# Minibinder variants against LprB

The binder covered a stretch of β-sheet, a loop with exposed hydrophobic side chains and a highly charged helix on the putative lipoprotein LprB from Mycobacterium bovis. All structures and binding outcomes here were computed, not measured.

Target sequence: CSDSGDNKPGATIPSTPANAEGRHGPFFPQCGGVSDQTVTELTRVTGLVNTAKNSVGCQWLAGGGILGPHFSFSWYRGSPIGRERKTEELSRASVEDINIDGHSGFIAIGNEPSLGDSLCEVGIQFSDDFIEWSVSFSQKPFPPPCDIAKELTRQSIANSK

Starting binder sequence: MVKLLNVIKLMAPDAYDGKIKPSNLLPVEIEGEIYLGYVPQQVDKDKPPPISVFKYFSDGSEKPLKPGDKYYDDVRNSVVKFLDKLKKLLNQ

The binder's first strand placed M11 on the target sheet and K9 beside target E84 and E88. Binder L10, L25, P27, L36 and Y56 gathered around target loop residues I66 and L67, while the binder's helix lay against the target's. Each mutant was made from the working design, the best so far, and compared with it.

## K9->D + D44->Y

The K9->D + D44->Y mutant was predicted to bind far more weakly than the starting design. Binder K9 had formed salt bridges with target E84 and E88. Aspartate put a negative charge near those glutamates and target E121 and E132, and the binder shifted. Binder loop position 44 made no steady contact either way, so repulsion at position 9 was the likelier cause, though the swaps were not separated.

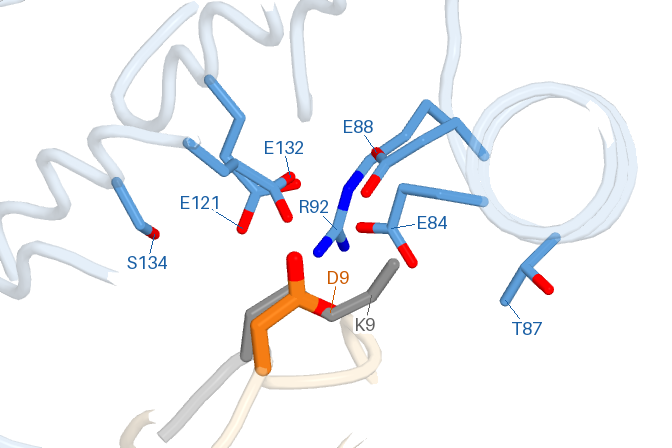
K9->D near target E84, E88, E121 and E132, with the old side chain gray, the new one orange and target residues blue. Throughout, dashed lines are the polar contacts of just the one model drawn; some don't hold up in repeat predictions, and the text doesn't count them.

## I8->L

With I8->L, the modelled interaction was essentially unaffected. This first-strand side chain moved from target H70 to I66, apparently trading one contact for a comparable one. The working design kept isoleucine.

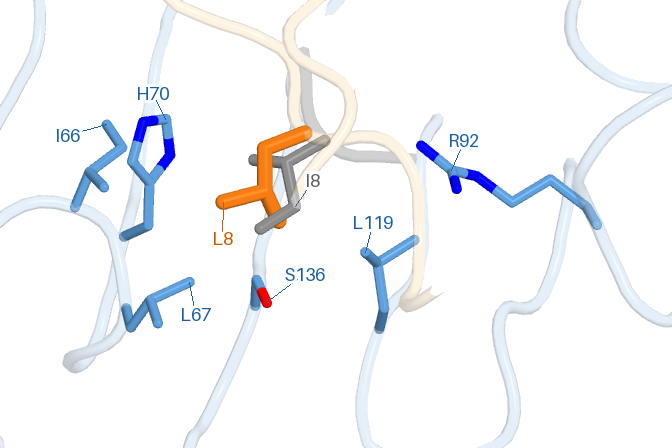
I8->L with target I66, L67 and H70.

## Q41->S

With Q41->S, the binder was expected to bind worse. Glutamine in this binder loop had rested against target Y76, whereas serine only grazed target R83. Serine was probably too short to reach the aromatic ring.

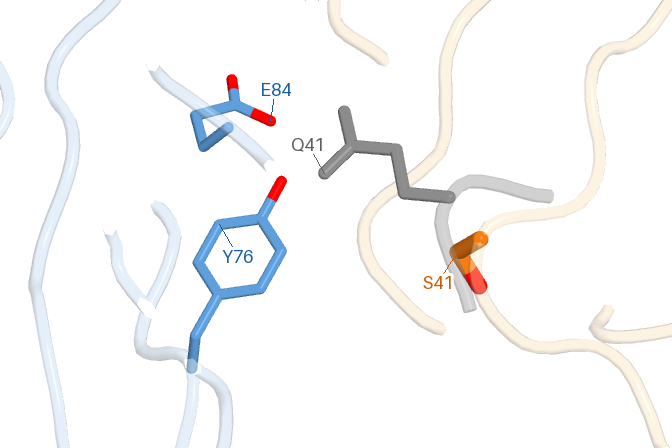
Q41->S with target Y76 and E84.

## N6->Q

The N6->Q mutant showed predicted binding on par with the working design and was not kept. Binder loop residue N6 had only brushed the target. The longer glutamine reached target G110, E112 and L119 and hydrogen-bonded to E112 and the N111 backbone, but the added contacts brought no clear advantage.

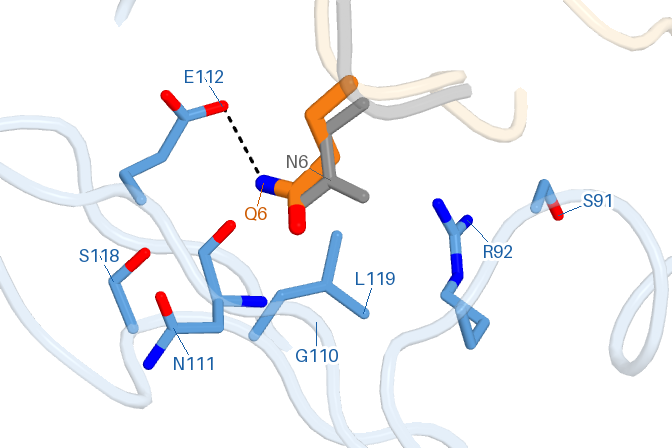
N6->Q with target G110, N111, E112 and L119.

## Y38->I + D44->N

With Y38->I + D44->N, the computed interaction suffered. Neither binder position touched the target steadily before or after, so their contacts did not explain the result. Removing the ring from the binder's third strand may have disturbed its fold, but that swap was never made alone.

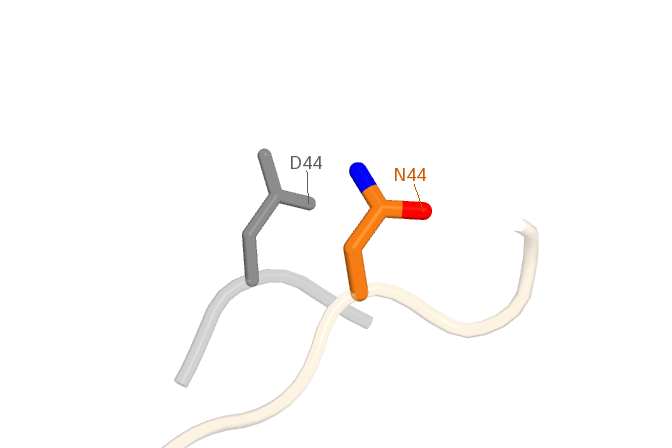
D44->N, with the old binder overlaid on the new pose and no target residue close enough to draw.

## M11->Y + Y56->V

After M11->Y + Y56->V, the binder was expected to bind far worse. Binder Y11 hydrogen-bonded to the backbone of target T51, A52 and K53, but lost methionine's contact with target V56 and its backbone bond to Q59. On the binder's fourth strand, valine still touched target I66 and L67 but lacked the hydroxyl to bond with the G64 backbone. Either swap could have been responsible.

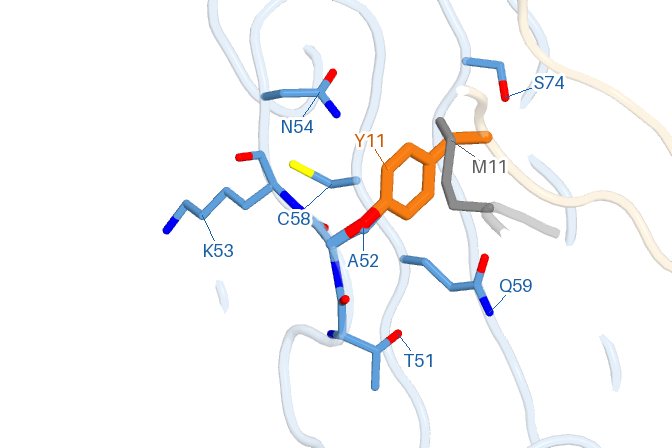
M11->Y with target T51, A52, K53, N54 and Q59.

## D44->M

The D44->M mutant was predicted to bind about as well as the working design. Neither side chain engaged the target steadily, suggesting that charge mattered little at this binder loop position. Aspartate stayed.

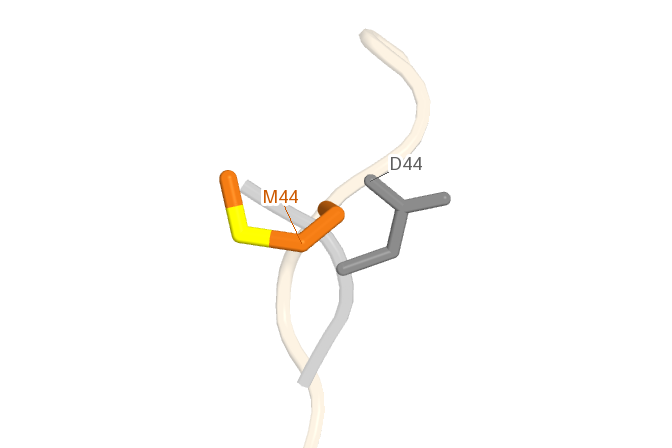
D44->M, with the old binder overlaid on the new pose and no target residue within drawing range.

## M11->F

The modelled interaction suffered greatly from M11->F. Phenylalanine kept the backbone bond to target Q59 and touched target N54, V56 and G57, but no longer nestled against A52 and Q59. Flexible methionine probably fitted this part of the sheet better than a rigid ring, which would also agree with the tyrosine result.

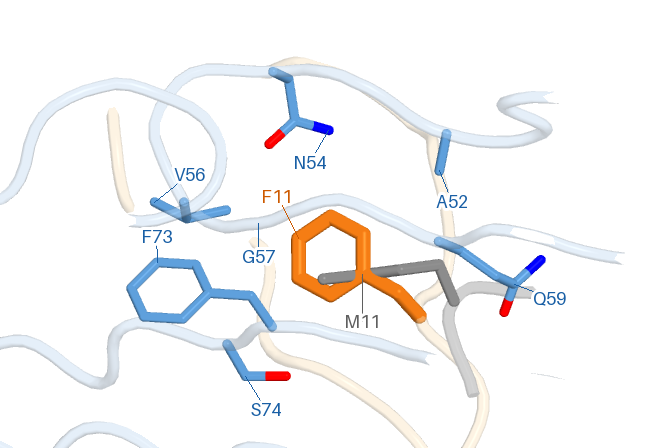
M11->F with target A52, N54, V56, G57 and Q59.

## I8->K

With I8->K, the binder was expected to bind about equally well. Lysine left target H70, lay against target L67 and hydrogen-bonded to S136. Its long chain and polar tip apparently made up for the lost contact, but it was not adopted.

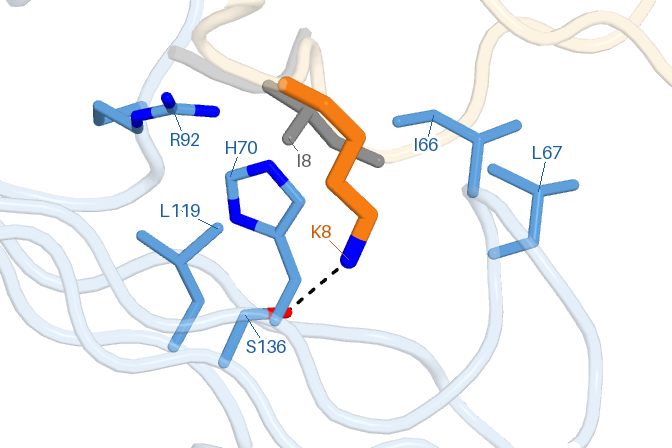
I8->K with target L67, H70 and S136.

## L89->K

The L89->K mutant was predicted to bind more strongly and became the working design. Leucine on the binder's helix had touched only target L90. Lysine preserved that contact, reached target K86 and formed a salt bridge with target E89. It probably suited the site because its hydrocarbon stem could stand in for leucine while its tip paired with the acid.

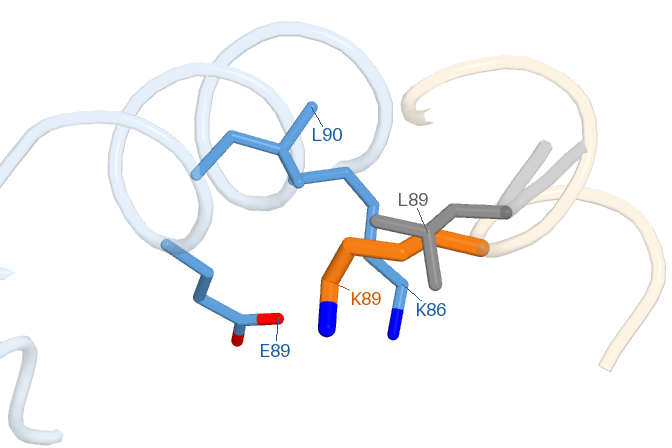
L89->K with target K86, E89 and L90.

## K89->F

With K89->F, the computed interaction suffered badly. The ring still met target K86 and E89, but lost both the salt bridge and the contact with target L90 that leucine and lysine had shared. The binder also moved, plausibly because a bulky aromatic group sat poorly between charged residues.

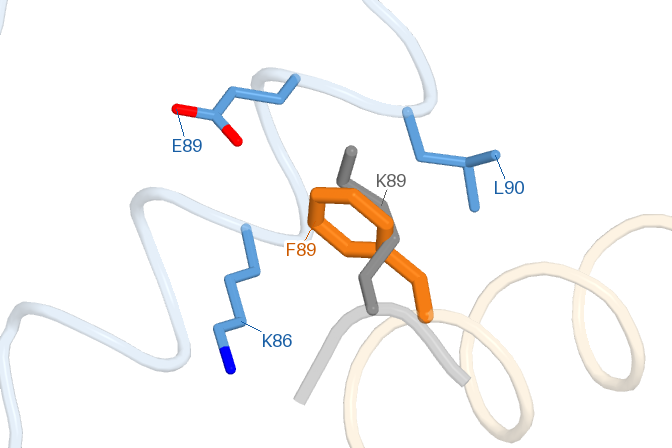
K89->F with target K86, E89 and L90.

## N6->K

After N6->K, the binder was expected to bind about as well as before. In the working design, binder N6 hydrogen-bonded to target E112. Lysine made a salt bridge there and hydrogen-bonded to target S118, S136 and the F137 backbone. However, the binder shifted and its K9 lost contact with target E121, perhaps offsetting the gains. Asparagine stayed.

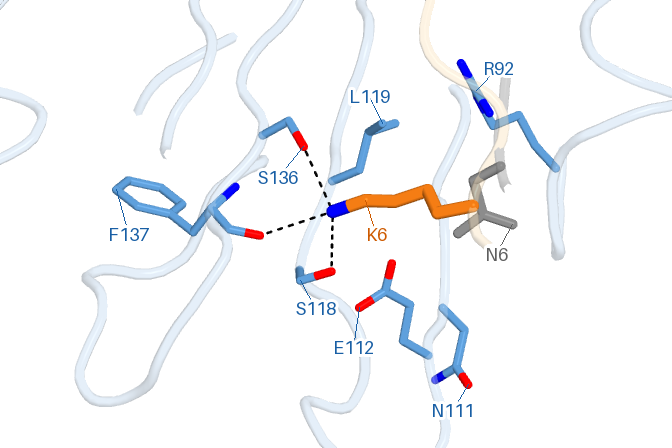
N6->K with target E112, S118, S136 and F137.

## P22->W + K85->F

The P22->W + K85->F mutant showed far weaker predicted binding. Binder P22, on the second strand, had sat against target V56, S74 and Y76, and binder helix residue K85 against target L90. The mutant could not be placed reliably, so its contacts were unknown. Either large ring might have crowded the interface.

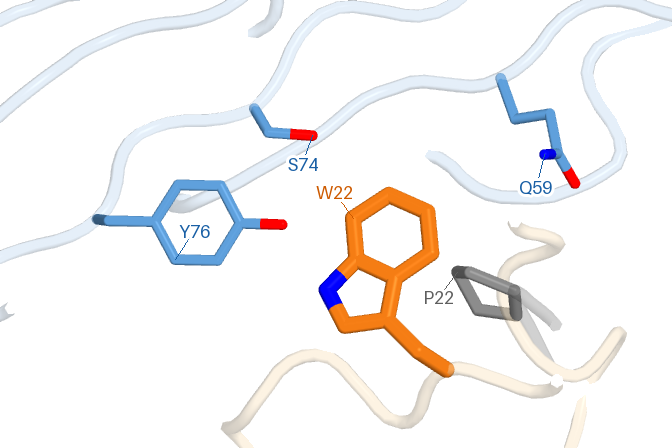
P22->W with target Q59, S74 and Y76, the old binder overlaid on the new pose.

## I34->W

The modelled interaction suffered severely from I34->W. Isoleucine on the binder's third strand had touched target L67. Tryptophan may have been too large for the space beside that loop, but there was no trustworthy model of the complex to confirm it.

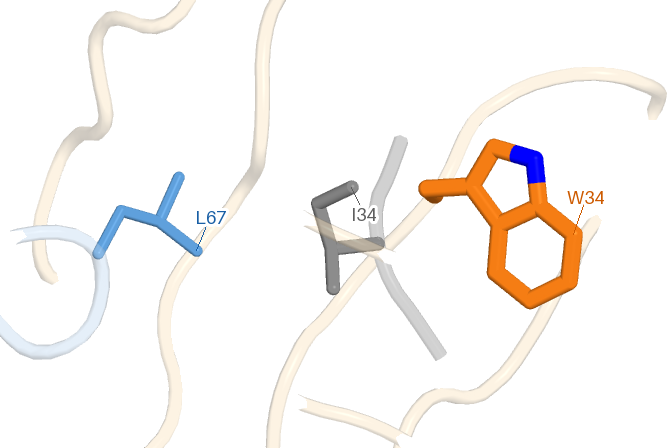
I34->W with target L67.

## L10->V + Q42->D

With L10->V + Q42->D, the binder was expected to bind better, and both swaps were carried forward. First-strand position 10 kept its contact with target I66 and exchanged Q59 for H70, while neighboring binder K9 gained a backbone bond to target S72. Binder loop position 42, previously without steady contact, now skimmed target S79 and R83. Valine's preference for strands and aspartate's attraction to arginine could each have helped, but neither was tested alone.

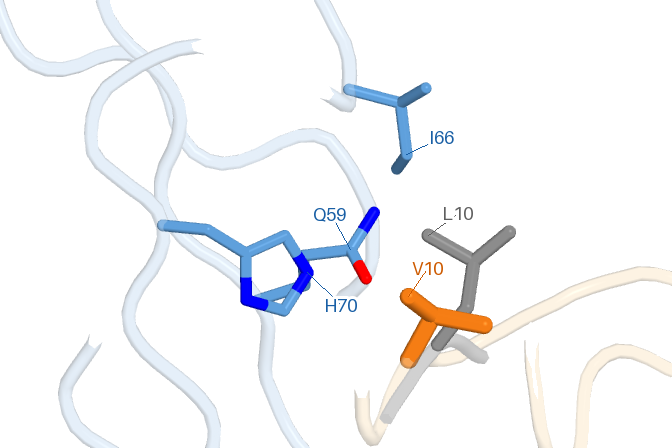
L10->V with target Q59, I66 and H70.

## K45->L

The K45->L mutant was predicted to bind more strongly and became the working design. Lysine in this binder loop had made no lasting contact. Leucine settled against target R83, and binder V43 gained a backbone bond to the same arginine. Replacing a positive charge with a nonpolar group probably let the loop approach it.

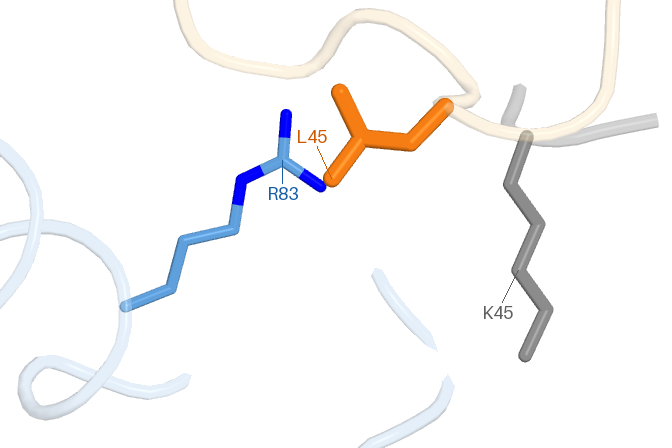
K45->L with target R83.

## Y56->W

The computed interaction was largely unaffected by Y56->W. Tryptophan stayed on target L67 but lost target I66 and the hydrogen bond to the G64 backbone, suggesting that this bond was dispensable here. The working design kept tyrosine.

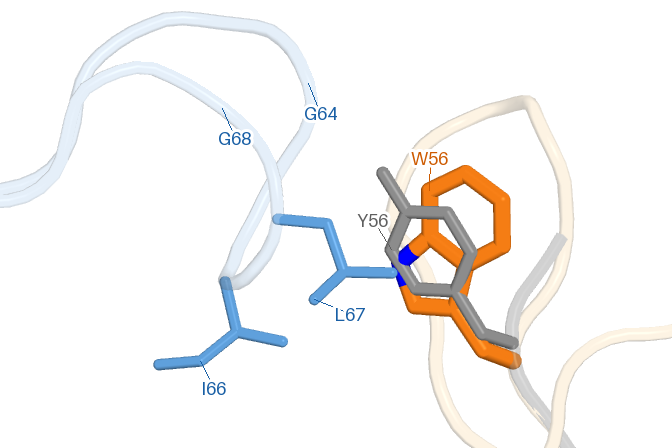
Y56->W with target G64, I66, L67 and G68.

## I8->L

With I8->L in the current working design, the binder was expected to bind far worse. Binder I8 had rested on target H70, and the mutant had no reliable placement to explain the loss. The same swap had been neutral in the starting design, so its effect apparently depended on the swaps adopted since.

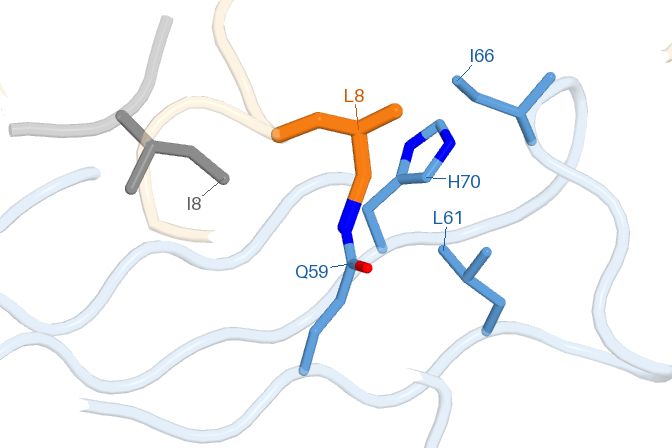
I8->L with target Q59, L61, I66 and H70, the old binder overlaid on the new pose.

## L10->V + Q42->D + K45->L + L89->K

The best design overall combined these four swaps. It was predicted to bind far better than the start, and its interface was modelled with confidence.

Final binder sequence: MVKLLNVIKVMAPDAYDGKIKPSNLLPVEIEGEIYLGYVPQDVDLDKPPPISVFKYFSDGSEKPLKPGDKYYDDVRNSVVKFLDKLKKKLNQ

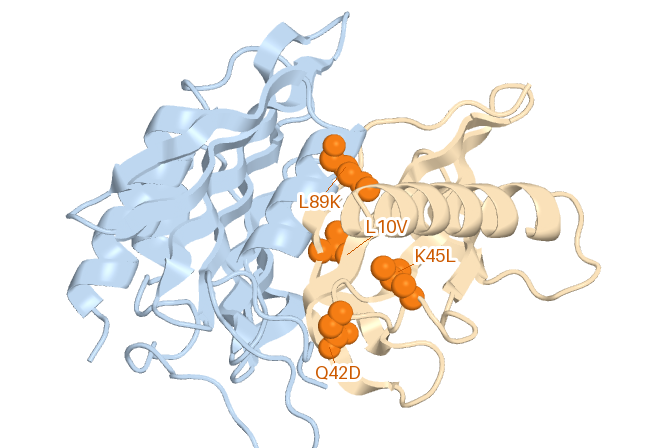
The whole final complex, with the target pale blue, the binder pale orange and the side chains that differed from the start as orange spheres.

## What the predictions favored against LprB

On the binder's first strand, the predictions favored lysine at 9 facing target E84 and E88, flexible methionine at 11 against the sheet, and isoleucine at 8 beside target H70. Valine at 10 was favored jointly with aspartate at 42. Binder V10, L25, P27, L36 and Y56 gave target I66 and L67 a hydrophobic cover, while binder P22 and Q41 met target Y76.

Along the target helix, the best design retained nonpolar binder F82, L86 and L90. The predictions also favored leucine at binder position 45 against target R83, and lysine at 89 paired with target E89.

They disfavored aromatic rings at binder positions 11, 34 and 89, serine at 41 and, in the final design, leucine at 8. Paired swaps also warned, less directly, against an acid at 9, large rings at 22 and 85, and isoleucine at 38. Single swaps at 6 and 44 made little difference, and extra hydrogen bonds did not by themselves mean stronger predicted binding.